The starting design was a 121-residue nanobody (VHH) modelled against an inorganic diphosphatase from Thermococcaceae, where it lay across a surface made mostly of β-strands, using all three CDRs and part of its framework.

Target sequence: MAGWKEVLKREGIIEVGDFVIEVSIDSECPCRDDTLYPAVLIYDLKNEEIYYLDEPFEPVSNFKEAVEQVFKWFEKYKTGERPIMKRSPKKEAPEEVVRRFLESIKSLE

Starting nanobody: QWQLVESGGGLVQAGGSLRLSCTASGFTSTIELMGWYRQTAGNEREWVALIDRGGTRLYADSVKGRFTISRDNAKNTVYLQMNSLKPEDTAVYYCTAFTFDRVTGEYGVYWGQGTPVTVSS

Predicted starting complex, target first:
Amino acid sequence: MAGWKEVLKREGIIEVGDFVIEVSIDSECPCRDDTLYPAVLIYDLKNEEIYYLDEPFEPVSNFKEAVEQVFKWFEKYKTGERPIMKRSPKKEAPEEVVRRFLESIKSLE
Amino acid sequence: QWQLVESGGGLVQAGGSLRLSCTASGFTSTIELMGWYRQTAGNEREWVALIDRGGTRLYADSVKGRFTISRDNAKNTVYLQMNSLKPEDTAVYYCTAFTFDRVTGEYGVYWGQGTPVTVSS
């Protein structure tokens, strides 16, 4: 079986525990700025909610660069850094969801 | 204004097959992930199969190898082909859509009315 990094590079989406994690690239502003950033959506299939990572991602030129940046952030989560997870610009993810997400990320091999 | 219109349920003998369909219309936000959850009496809903915008298919372990999700972009419709059905697959199947609104930054989860599936032993 392909490891989770290879799956994420190839498909842009992985399942882990009760979560589906999707990585894409997107512009920060729909105006004239063509700068692209990683975008990470986190689908909580158990609670039927969607969150996103609001980390200070660096600009990227392509999807591969975005995924590599996400790998570095996931390694930080495995060592105890808390993710900035939001349901919307004004609404943080509940602590229970963050804890479940962290446990899922720590299980990735 | 949004709609998720489900069809295809019913009664079938164990070992049999059914195909569910779900057509989405009226959504103002992009549907990022779409597919099915199911619910048995006395239990929480559980996801079954999902397909993303790029066509990547995801399956719960209990249905891998037996169920196939697909979509027809021209009709805005997803299909769930359910083969080798077991009595344990008896449930109400709900079409589900996960959306993102690029203007507001808000996310949504939407449900159809549900389609009963009964698998007799």

Structures were computed rather than measured, and every verdict on binding is a prediction from a modelled interface. Residues are numbered sequentially along each chain, not by an antibody scheme.

In CDR1, E32 and L33 rested on target Y43. In CDR2, L50 met target L45, while D52, T56 and L58 gathered around target I13. In CDR3, F98 lay against target Y43 and I50, R102 paired with target D26, Y107 covered target I50 and R87, and V109 touched target E48. Framework residues Y37 and W47 also met target L45, while E44 and R45 formed salt bridges with target K46 and E48, respectively. Each mutant was built on the running best, initially this design, and compared with it.

In the L58→W mutant, the predicted bond with the target was far weaker than in the running best. This CDR2 leucine had rested on target I13 and V20, two aliphatic strand residues. With tryptophan, the nanobody could not be placed reliably, so there were no new contacts to inspect. The indole may have been too bulky for a patch that accommodated leucine.

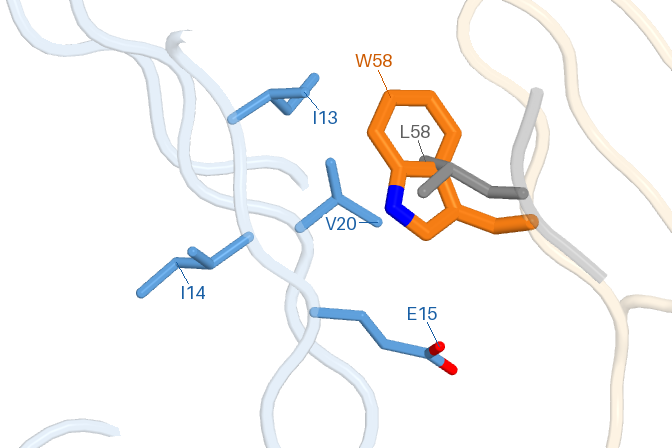
L58→W, with the old side chain in gray, the new one in orange, and target I13, I14, E15 and V20 in blue. Here and below, any dashes link polar atoms that lie close in one sampled model; the discussion ignores those that don't recur across predictions.

What T56→Y produced in the model was essentially unaltered binding. The CDR2 threonine had hydrogen-bonded to target E11 and lain against both E11 and I13. Tyrosine gave up the hydrogen bond but still touched both residues, suggesting that the bond was dispensable or that the ring compensated for it. Threonine was retained.

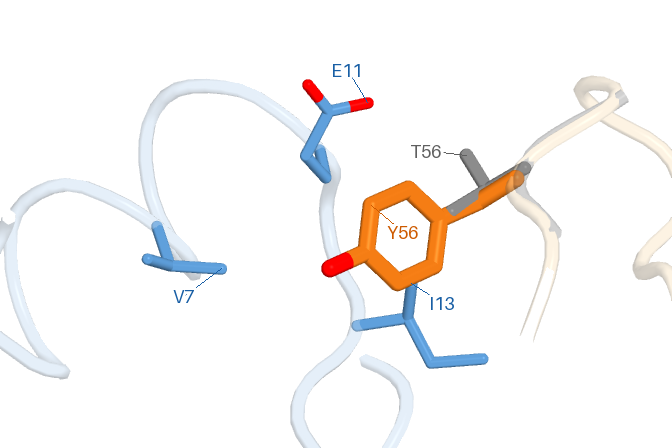
T56→Y, shown with target V7, E11 and I13.

Computed binding for L33→V was far weaker. Like the leucine it replaced in CDR1, valine contacted target Y43, and binder V109 even gained a contact with target I50. The contacts therefore did not explain the loss. Valine is shorter and branches nearer the backbone, so it may have reached the tyrosine ring without fitting it as well.

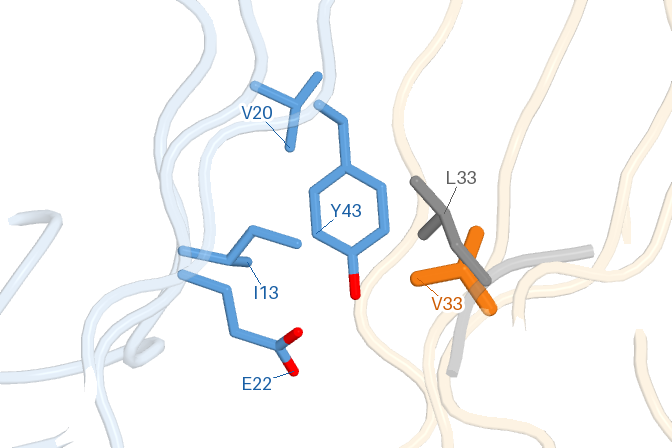
L33→V, shown with target I13, V20, E22 and Y43.

For L33→D, the call was that predicted binding went sharply down. Where leucine had sat against target Y43, aspartate yielded no dependable arrangement of the complex. A carboxylate is costly to remove from water and offers an aromatic ring little nonpolar surface, which plausibly made it a poor substitute here.

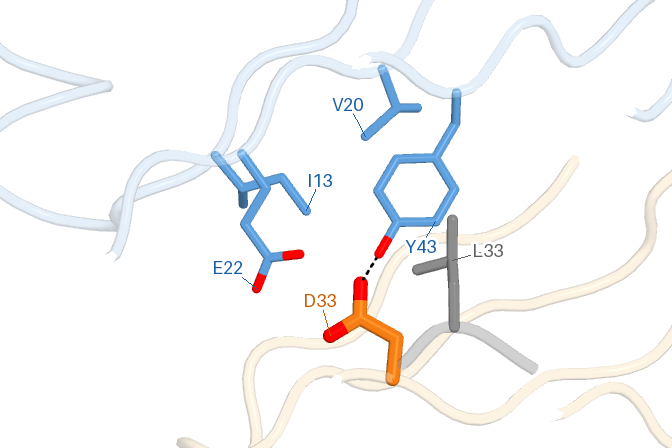
L33→D, with target I13, V20, E22 and Y43 drawn.

Checked in silico, L50→M looked like a wash. The CDR2 leucine had pressed against target L45, which methionine only grazed. Elsewhere, binder W47 gained a hydrogen bond to target D18 and binder K64 a salt bridge with target E15. These polar gains may have offset the looser packing, and the mutation was not kept.

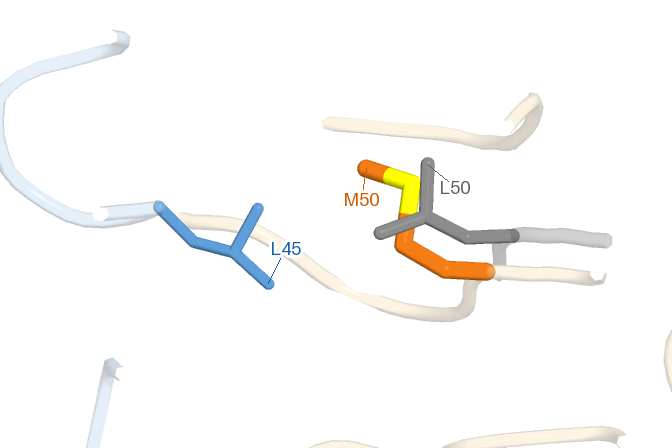
L50→M, shown with target L45.

The predicted binding outcome for G105→R, relative to the running best, was a gain. Glycine in CDR3 had only skimmed target R87, S88 and P89. Arginine formed a salt bridge with target E28 and lay against target Y52 and P89. Its long aliphatic stem and charged tip probably suited a spot with two rings and a nearby carboxylate. The mutation was carried forward.

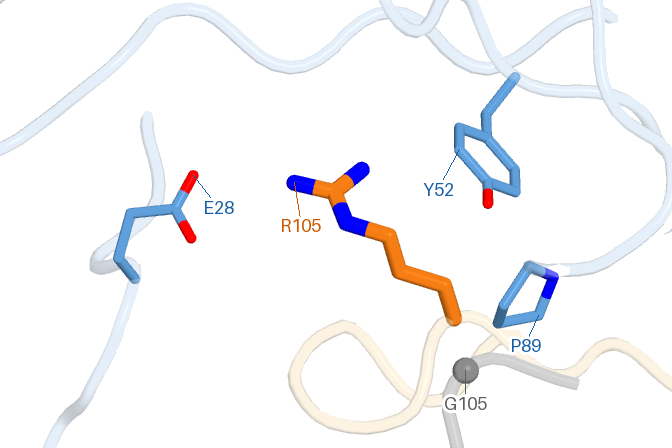
G105→R, shown with target E28, Y52 and P89.

In the R102→I mutant, the modelled bond with the target was about as strong as in the running best. This CDR3 arginine had hydrogen-bonded to target S24 and both touched and salt-bridged target D26. Isoleucine kept only the packing against D26, so the polar interactions appeared to add little net benefit, as is common where water competes for them. Arginine stayed.

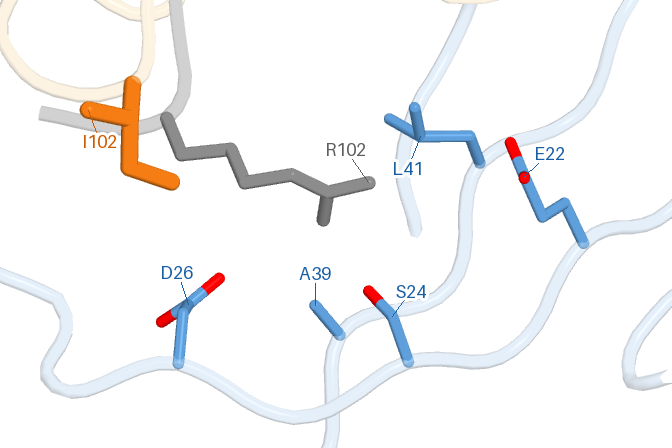
R102→I, shown with target E22, S24, D26, A39 and L41.

What R102→G produced was weaker predicted binding. The arginine's contacts with target S24 and D26 disappeared, and glycine made no lasting contact in their place. Set beside the isoleucine result, this suggested that having a side chain against D26 mattered more than its charge. Glycine may also have loosened the CDR3 loop.

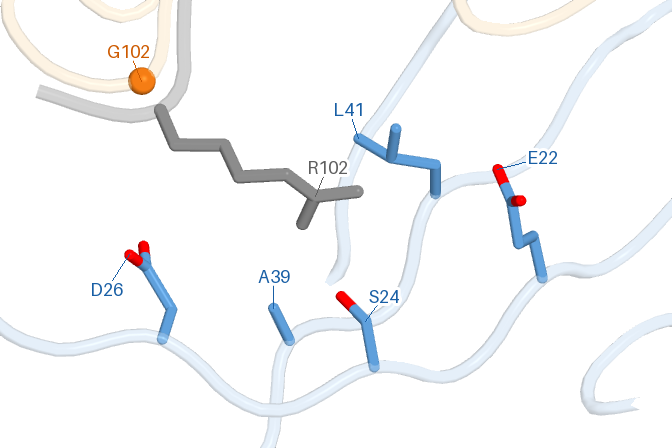
R102→G, with target E22, S24, D26, A39 and L41 drawn.

For R57→P, tighter binding to the target was computed. Neither arginine nor proline at this CDR2 position engaged the target consistently, and the one gain was elsewhere, with framework R45 settling against target E48. Direct contacts thus offered no explanation. Proline restricts the backbone and may have steadied its binder neighbours T56 and L58. It joined R105 in the running best.

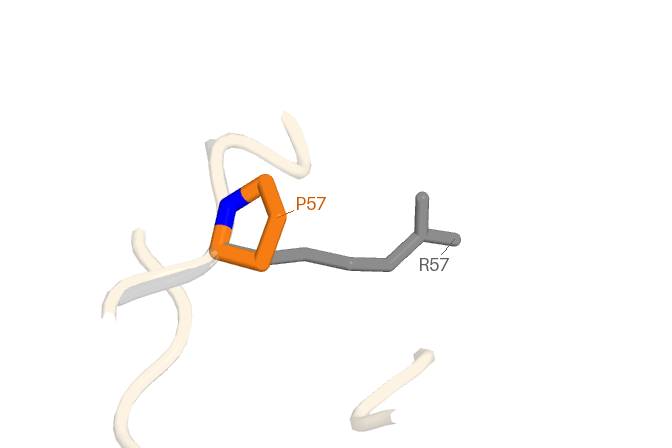
R57→P, with no target residue near enough to be drawn.

The call for L58→Q was that modelled binding fell steeply. Leucine had rested on target V20 in the running best, whereas glutamine merely brushed target I13, I14, E15 and V20. Both a polar residue of similar size and a much larger aromatic one had now fared badly, pointing to a preference for a medium-sized hydrophobic side chain.

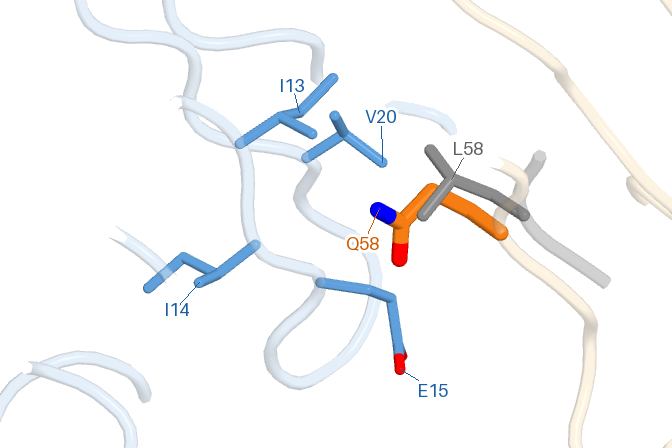
L58→Q, shown with target I13, I14, E15 and V20.

Examined in silico, T56→I looked like neither an upgrade nor a downgrade. Isoleucine preserved the packing against target E11 and I13 but could not make threonine's side-chain hydrogen bond to E11. As with tyrosine, nonpolar surface seemed sufficient at this position. The running best was unchanged.

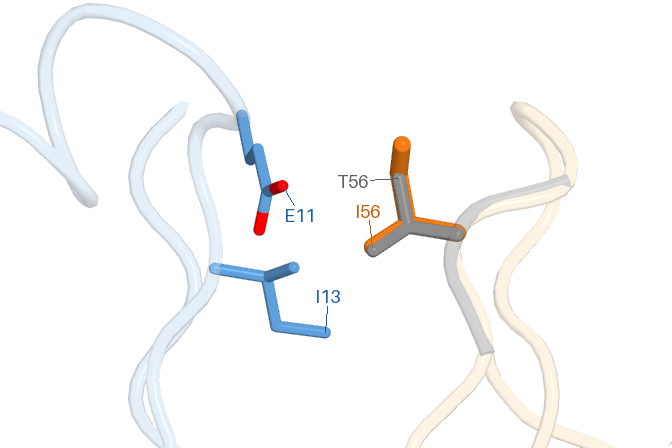
T56→I, shown with target E11 and I13.

Against the running best, the expected binding outcome for T56→N was a loss. Asparagine still touched target E11 and I13 and made a hydrogen bond to the E11 backbone. Binder R102 lost its salt bridge with target D26, although R102→I had shed that bridge without evident cost. The contacts gave no clear cause; the polar amide may have suited target I13 less well than threonine, isoleucine or tyrosine did.

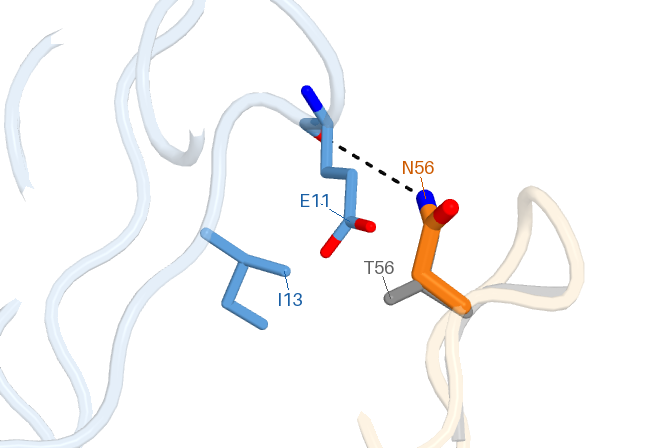
T56→N, with target E11 and I13 drawn.

In the E106→G mutant, predicted binding was about as strong as in the running best. The CDR3 glutamate had made only glancing contact with target S88 and P89, and glycine made none that persisted. Binder R45 also stopped packing against target E48. Neither change seemed to matter much, and glutamate was left in place.

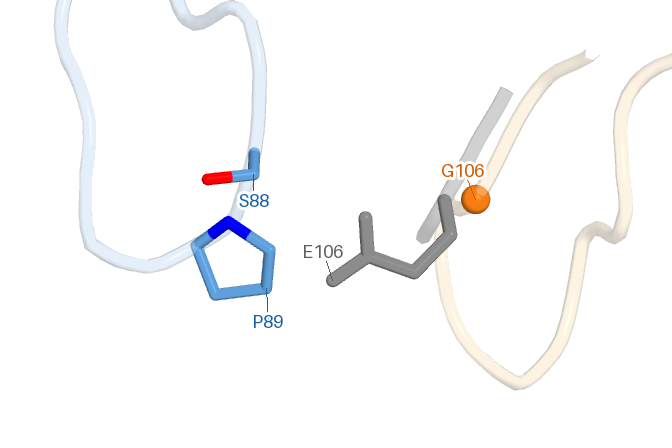
E106→G, shown with target S88 and P89.

What L33→Y produced in the model was far weaker binding. Leucine had lain against target Y43, but with tyrosine no trustworthy placement of the nanobody emerged. The ring may have crowded the interface. Together with the valine and aspartate results, this implied a site sensitive to both the shape and the chemistry of the side chain.

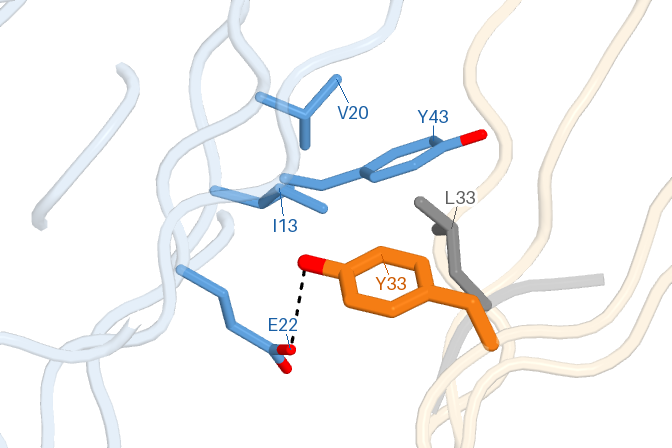
L33→Y, shown with target I13, V20, E22 and Y43.

Computed binding for L50→M, now alongside P57 and R105, was essentially unaltered. Methionine again loosened leucine's contact with target L45. Binder Y37 and L58 gained contacts with target L45 and E15, respectively, and binder W47 hydrogen-bonded to target D18. Meanwhile, binder R45 and R105 lost their packing against target E48 and P89. The exchanges apparently balanced, and leucine remained.

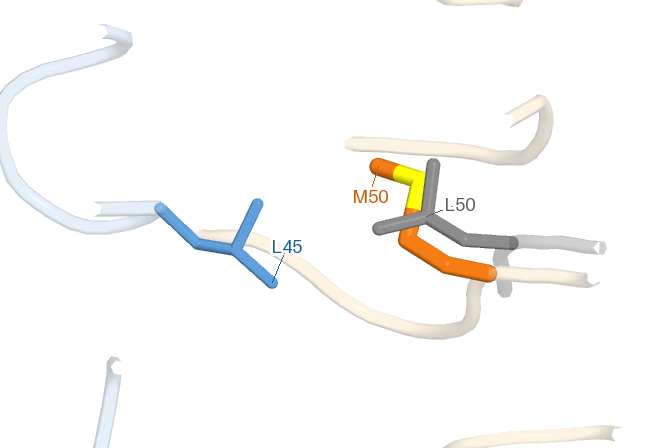
L50→M, with target L45 drawn.

Checked in silico, Y107→A looked like an upgrade. The CDR3 tyrosine had hydrogen-bonded to target E49 and lain against target E49, I50 and R87. Alanine still touched I50 and R87, and its backbone now hydrogen-bonded with R87, including a main-chain pairing. Binder F98 and V109 also gained contact with target E49. Removing the ring probably let the loop settle closer to the target strands. The mutation was carried forward.

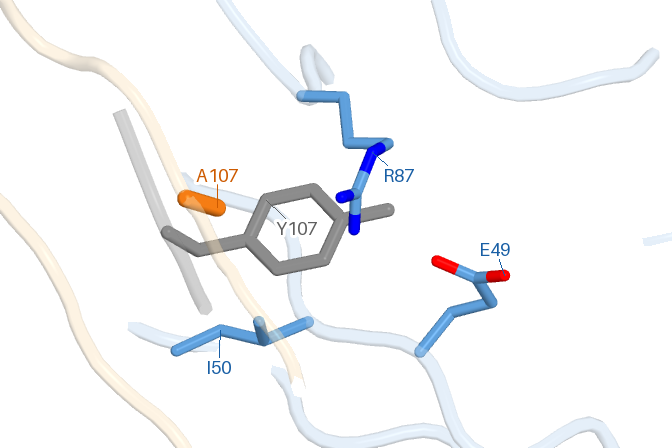
Y107→A, shown with target E49, I50 and R87.

For R102→Q, the predicted binding outcome was a wash. Glutamine kept arginine's packing against target D26 without the salt bridge, while framework E44 gained a salt bridge with target K46. This agreed with the inference that position 102 benefited from a side chain but did not require a positive charge. Arginine was retained.

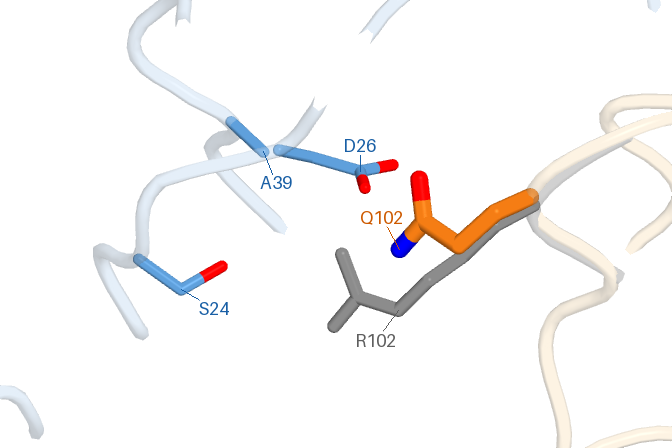
R102→Q, shown with target S24, D26 and A39.

In the V109→Y mutant, modelled binding was far weaker than in the running best. The CDR3 valine had rested on target E49, whereas tyrosine touched and hydrogen-bonded to target E48. Although binder E32 gained a contact with target Y43, binder F98 lost target E49 and binder A107 lost its main-chain pairing with target R87. The large ring likely displaced the loop, at a cost its new hydrogen bond could not repay.

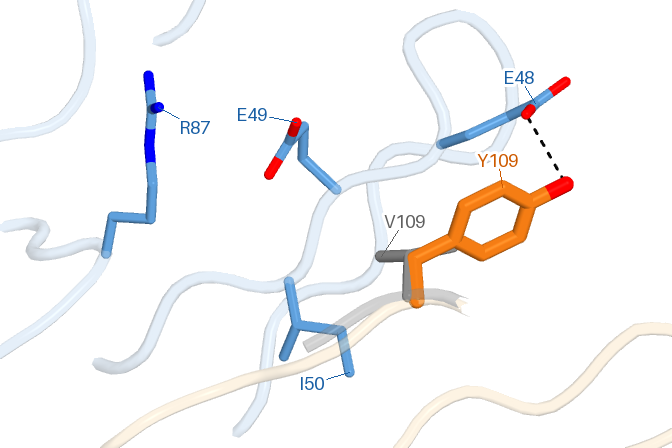
V109→Y, shown with target E48, E49, I50 and R87.

The best design overall combined R57→P, G105→R and Y107→A. It was predicted to bind far better than the starting design, and its interface was modelled with confidence.

Final nanobody: QWQLVESGGGLVQAGGSLRLSCTASGFTSTIELMGWYRQTAGNEREWVALIDRGGTPLYADSVKGRFTISRDNAKNTVYLQMNSLKPEDTAVYYCTAFTFDRVTREAGVYWGQGTPVTVSS

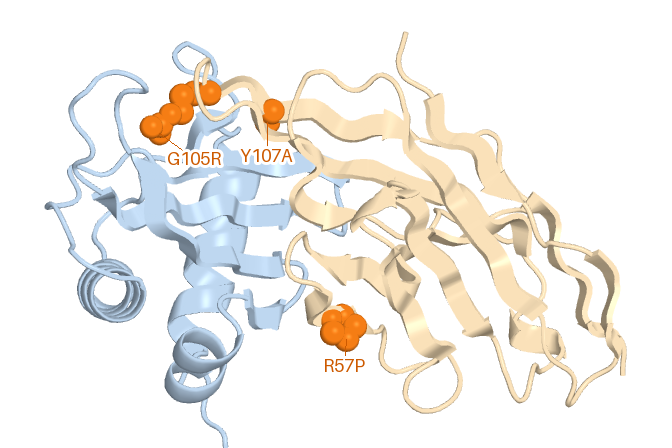
The whole final complex, with the target in pale blue, the binder in pale orange, and side chains that differ from the start as orange spheres.

For this target, the predictions favored closely fitted hydrophobic side chains over the strands. The clearest cases were binder L33 on target Y43 and binder L58 on target I13 and V20, where every replacement tried was much worse. Binder F98 and F100 extended this packing over target L41, Y43, I50 and Y52, while framework Y37, R45, W47 and W111 held the region around target L45 and E48, although none of these was tested by mutation.

In CDR3, the predictions favored arginine at 105, reaching target Y52 and P89; its salt bridge with target E28 did not persist in the final model. They also favored compact residues, alanine at 107 and valine at 109, which appeared to let the backbone pair with target R87. Binder position 102 needed a side chain against target D26, whether charged, polar or aliphatic. In CDR2, proline was preferred to arginine at 57, position 56 accepted threonine, isoleucine or tyrosine, and position 50 accepted leucine or methionine. The changes to avoid, by these predictions, were shrinking, enlarging or charging binder residue 33, placing a bulky or polar residue at 58, and introducing asparagine at 56, glycine at 102 or a large ring at 109.